Client: Which surface of the target does this nanobody cover?

Consultant: It covers a helix face and neighbouring loops and strands of the RQC P-site tRNA stabilizing factor from an unclassified Nitrospirota bacterium, where hydrophobic side chains lie among charged ones. All structures and binding effects here are computed predictions, not measurements.

Client: I number each chain sequentially, including the nanobody.

The target is: MRLDLFLKTARLVKRRVVAQSLCEAGRVLVNGREARSSREIRTGDRIAVHYAARTVDIEVLIVPERPGRMNSPDLYRVLSETRVSGGEEPWKRSPS

The starting binder is: QVQLVESGGGLVQAGGSLRLSCTASGYPFSLMTMAWYRQAPGKERELVAAISRDGETDYADSVKGRFTISRDNTKNTVSLQMDSLKPEDTAVYYCNAYVSDDVRGSSETFWGQGTQVTVSS

The predicted pose of the binder on its target:
């Protein structure tokens, strides 16, 4: 399954074109490397998504053959999630 | 971080024109809904014009036919062309970006520092 379709199917983005734009901007990492929207995703892949004010890091558990056959929460697990505070240079957030 | 920088404000005589510009950085501009707001002294901040990601526009009734919002995704800019300016258009004008692509979190808004527009009679 393509990275952009996986992100939409997993409901990590609202629309597939959002996933494509984020990939183009270098805001999606697969296994620590910037990935194209066309990248083939496999079980065990680690995906980091850098949203406007949040970063979400996940591990792929299931790659469905077709979208909508499984519940979105079953496709991955969250490894970490961080929020970036406002301002020109965000302060590092203490773990809690 | 999303950063918005306005320019193009100043002093102009009634009936004149100004063009405001706002440059966005720190997030894909094509994913932002852009808007201009204004705040006159002693008044609440009000929406002036908005432009969606796909270029659809909306305007406050008080500026329809006089103001034109546009965007250039290649330059990461949104602009407000203000024609037939009136003294009641005097305000600080703020660039605004709206992002709602994070399904796991709430939508976010970002503001520029503002640029002063003064229309003398």

What is your verdict on D101F: a help, a hindrance, or neither?

Consultant: A predicted hindrance. D101, in the binder's CDR3, rests against target V18. Phenylalanine might seem a good partner for valine, but the mutant has no reliable placement, perhaps because the ring is too bulky.

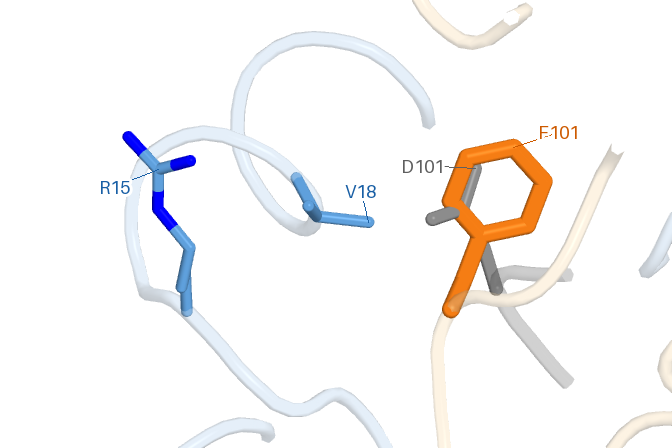
D101F is shown near target R15 and V18, with the old side chain gray, the new one orange and target residues blue. Dashes in these pictures mark polar contacts in a single prediction; the text follows the consensus of the predictions, so the two can differ.

Client: Tighter or looser binding after D101Y/R104G?

Consultant: Looser, as modelled. Besides changing D101, this removes the CDR3 arginine that touches target L12, hydrogen-bonds to Y76 and forms a salt bridge with E81. No clear binding mode emerges, and either substitution could be responsible.

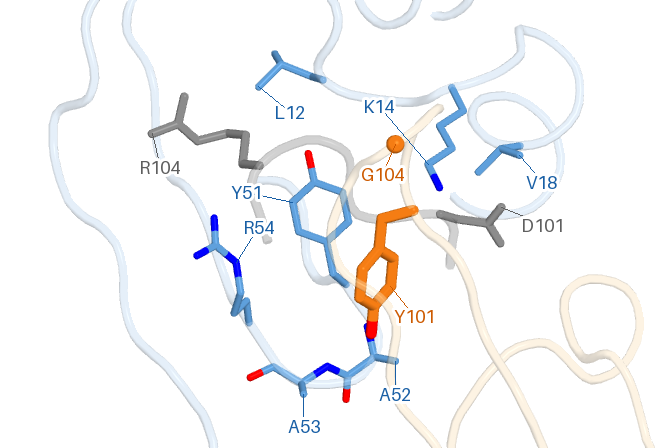
D101Y/R104G is overlaid on the earlier pose, near target L12, V18 and R54.

Client: Is S100W/D101F harmful or helpful to the complex?

Consultant: Harmful, by prediction. The binder's S100 backbone hydrogen-bonds to target K14. Two adjacent aromatics leave the docking uncertain, but D101F already fares worse alone, so tryptophan's share is unknown.

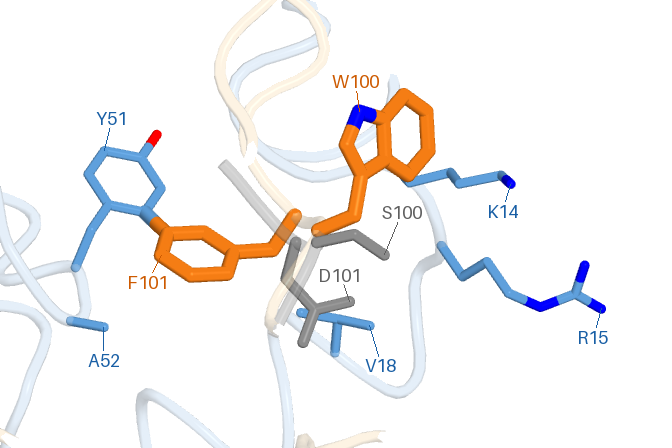
S100W/D101F appears with target K14, R15 and V18.

Client: Is Y27V likely to make the binder stickier?

Consultant: No, it is predicted to be less sticky. The binder's CDR1 tyrosine nestles among target L22, R27, Y51 and A52. Valine is probably too short to span that patch, and the mutant finds no convincing fit.

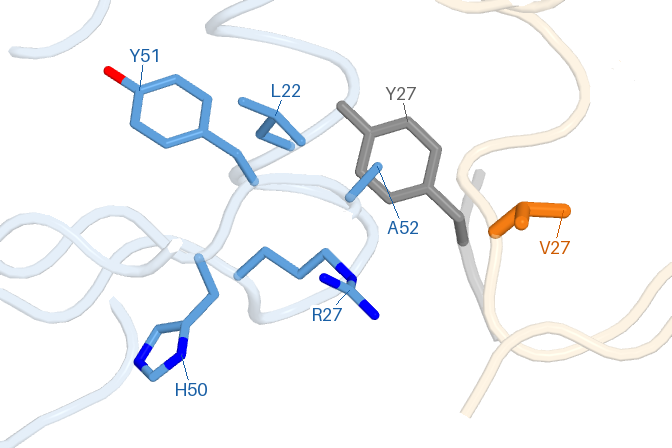
Y27V is overlaid on the earlier pose, among target L22, R27, Y51 and A52.

Client: Is complex formation favoured or disfavoured by D101V/G105E?

Consultant: Disfavoured in the prediction, with no dependable arrangement. Binder D101 meets target V18, while G105 only grazes target R54. Glutamate could in principle pair with that arginine, but losing glycine's flexibility or adding a branched valine may distort CDR3.

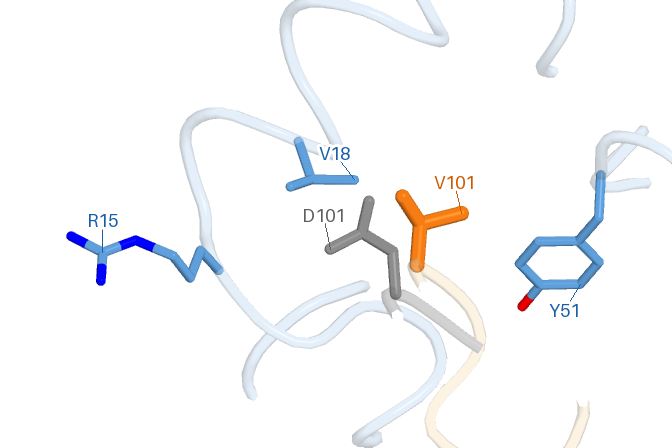
D101V is shown beside target R15, V18 and Y51.

Client: Would you call S100N/D101I a help or a hindrance?

Consultant: A computed hindrance. The contacts with target K14 and V18 can no longer be assigned. Every mutant so far replacing D101 does worse, suggesting that aspartate offers something greasier side chains lack.

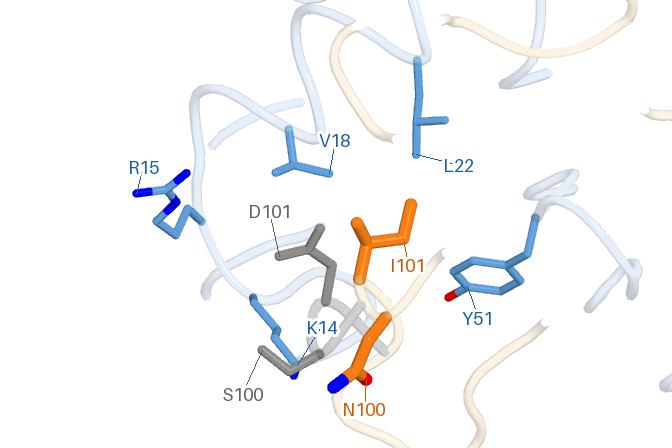
S100N/D101I appears near target K14, V18 and Y51.

Client: Does P28K mean tighter or looser binding?

Consultant: Looser is the expectation. The binder's P28 sits against target A25, whereas the lysine mutant has no settled position. Proline may brace CDR1, and a positive charge may be unwelcome near target R27.

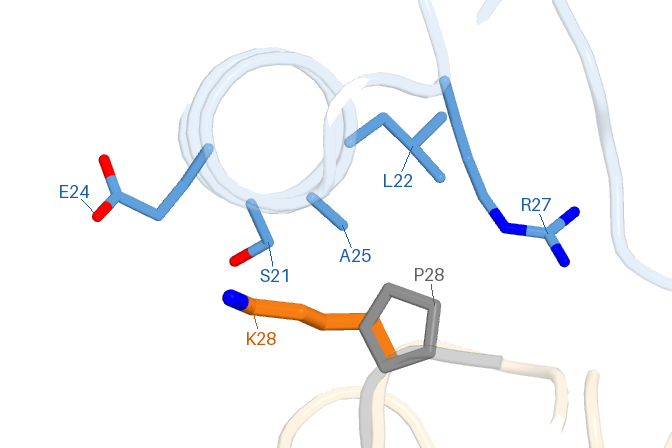
P28K is overlaid on the earlier pose, beside target E24, A25 and R27.

Client: Is G105D/F110H helpful or harmful?

Consultant: Harmful, as computed, and the geometry becomes uncertain. In CDR3, G105 skims target R54 and F110 covers target A52. A more polar histidine may suit alanine poorly, though the aspartate could also contribute.

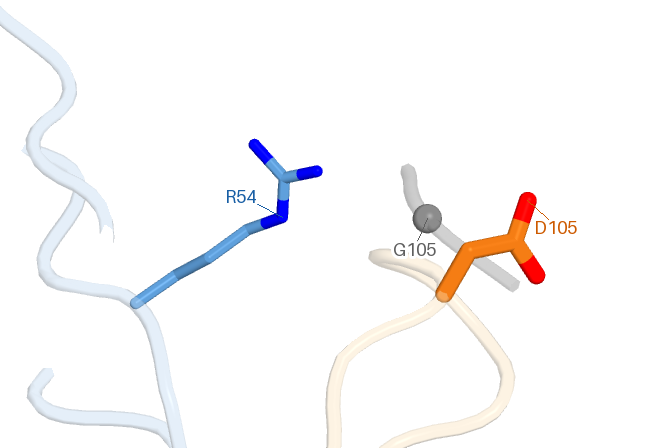
G105D is shown with target R54.

Client: Should G26Q/Y27E make the binder stickier?

Consultant: No, less sticky by prediction, with no trustworthy docking. The binder's G26 backbone hydrogen-bonds to target R27, and binder Y27 fills the adjoining patch. Glutamine may bend that backbone differently, while glutamate replaces a broad ring with a charge.

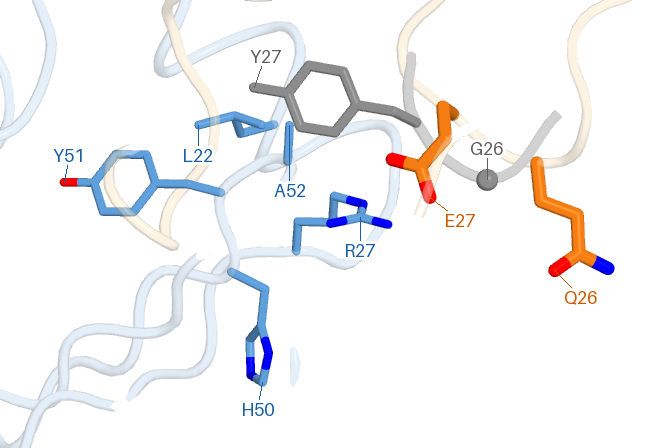
G26Q/Y27E is overlaid on the earlier pose, near target L22, R27 and Y51.

Client: Does L31H/S100W favour or disfavour the complex?

Consultant: It is expected to disfavour it. L31 in CDR1 lies on target helix residues V18, S21 and L22, and binder S100 bonds to target K14. The mutant's placement is unresolved; histidine's polarity or tryptophan's bulk could explain that.

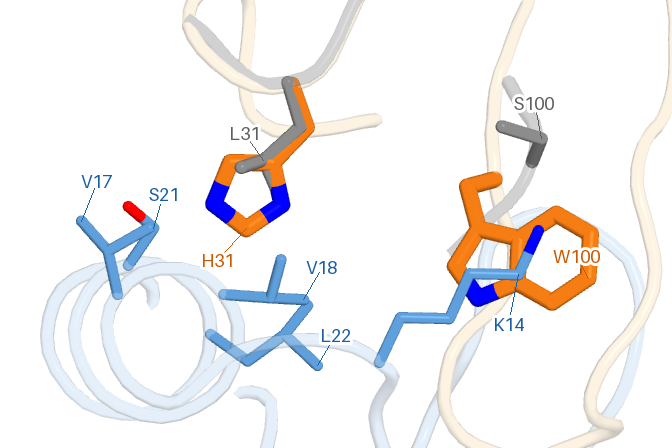
L31H/S100W is overlaid on the earlier pose, by target K14, V18, S21 and L22.

Client: And your verdict on D102L?

Consultant: A predicted hindrance, so the starting sequence remains the working design. D102 in CDR3 leans on target Y51 and forms a salt bridge with R54. Leucine cannot keep that charge pairing, plausibly why no well-defined complex results.

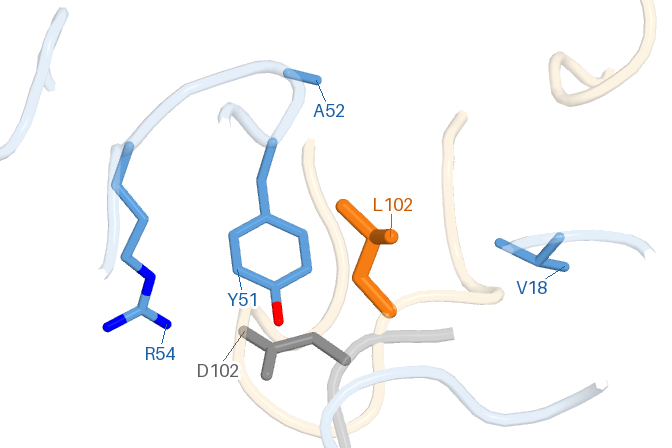
D102L appears beside target Y51 and R54.

Client: Tighter or looser after S30Q/V103P?

Consultant: Much tighter, as modelled, and this becomes the working design. V103 in CDR3 touches target R11 and K14; proline lies along R11, L12, V13 and K14, and may also stiffen the binder's loop. Position 30 in CDR1 only brushes target S21, before and after. The contacts point toward proline, but neither substitution is tested alone.

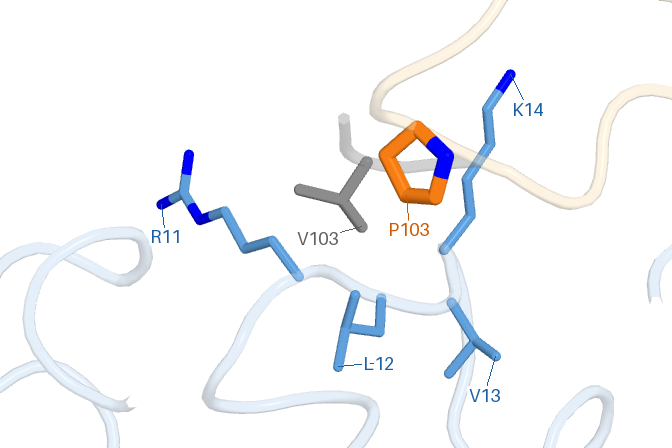
V103P is shown against target R11, L12, V13 and K14.

Client: Is R53S harmful or helpful?

Consultant: Helpful in the prediction, and it joins the working design. R53 in CDR2 sits near target R15, so serine, which makes no lasting contact, probably relieves repulsion. The binder also shifts. Its D101 leaves target V18 to touch Y51 and hydrogen-bond to the A52 backbone. Binder Y98 parts from target E89, and binder S100 loses its backbone bond to target K14.

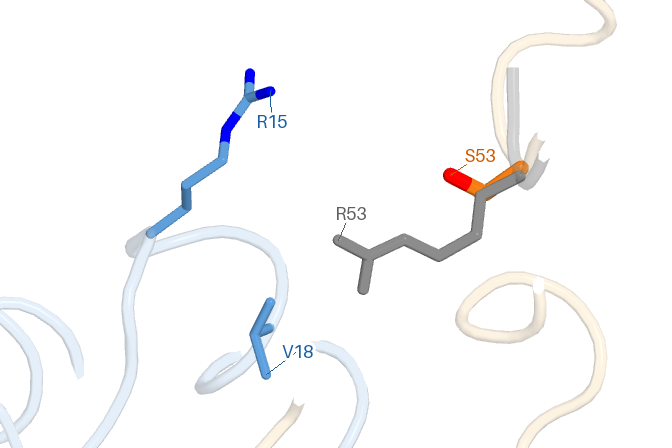
R53S appears near target R15 and V18.

Client: Is M32L/S100Y likely to make it stickier?

Consultant: Yes, predicted stickier, and both carry forward. S100, at this stage hydrogen-bonded to target K14, gives way to a ring that lies against the lysine, whose long hydrocarbon stem can suit aromatics. Position 32 in CDR1 makes no consistent contact either way, though it could act indirectly. Elsewhere, binder Q1 reaches target S85 and binder Q30 hydrogen-bonds to target S21. The gain comes despite binder V99 easing off target A52 and binder D102 approaching the target's like-charged E81.

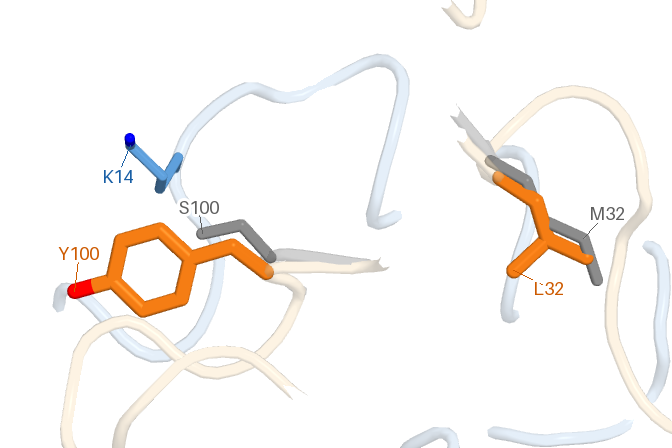
M32L/S100Y is shown with target K14.

Client: Is complex formation favoured or disfavoured by Q30A/Y100S?

Consultant: Disfavoured, as computed, so the working design stands. Alanine loses the hydrogen bond to target S21, and serine trades ring packing on target K14 for a hydrogen bond. Either loss could matter.

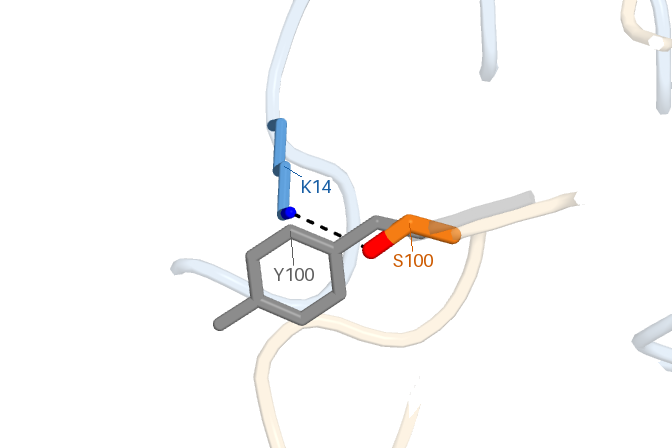
Y100S appears beside target K14.

Client: Is V99Y a help, a hindrance, or neither?

Consultant: A large predicted hindrance. V99 in CDR3 now scarcely reaches target A52, so lost contact explains little. The tyrosine mutant cannot be placed reliably, perhaps because its ring crowds the loop or the interface.

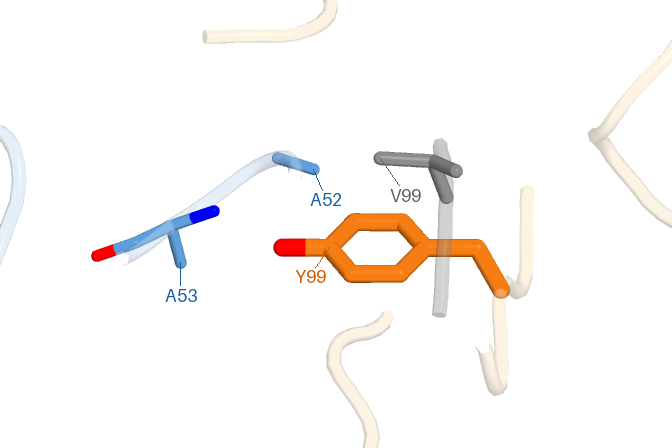
V99Y is shown near target A52 and A53.

Client: Which design comes out best overall?

Consultant: The one carrying S30Q/M32L/R53S/S100Y/V103P, predicted to bind far better than the start, with a confidently modelled interface.

Its sequence is: QVQLVESGGGLVQAGGSLRLSCTASGYPFQLLTMAWYRQAPGKERELVAAISSDGETDYADSVKGRFTISRDNTKNTVSLQMDSLKPEDTAVYYCNAYVYDDPRGSSETFWGQGTQVTVSS

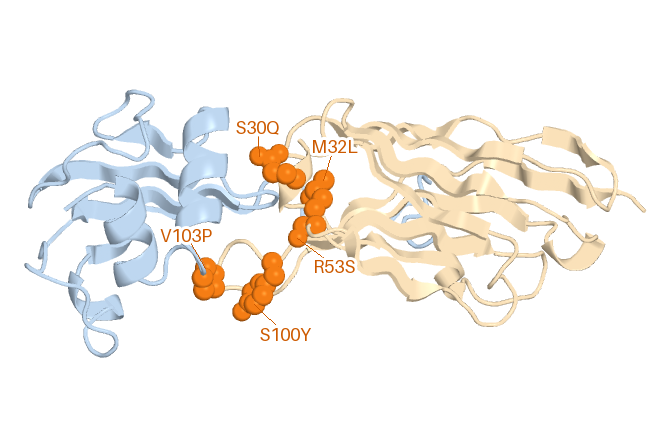
The whole final complex shows the target in pale blue, the binder in pale orange and the substituted side chains as orange spheres.

Client: What does this target want from a binder?

Consultant: In CDR1, the predictions favour an aromatic at 27 against target L22, R27, Y51 and A52, with proline at 28, a hydrogen-bonding glutamine at 30 and leucine at 31 along the helix. In CDR3, they favour tyrosine at 100 on target K14, aspartates at 101 and 102 for the target's A52 backbone and R54, proline at 103 along target R11 to K14, and arginine at 104 for target E81. Support for positions 30, 31, 100, 103 and 104 comes only from paired substitutions.

The modelled interface also pairs binder E108 with target R83 and sets framework R45 and W111 against target W91, though no mutant tests these.

The predictions argue against a positive charge at binder position 53 near target R15, a bulky ring at 99, a smaller side chain at 27, and hydrophobic replacements for either CDR3 aspartate.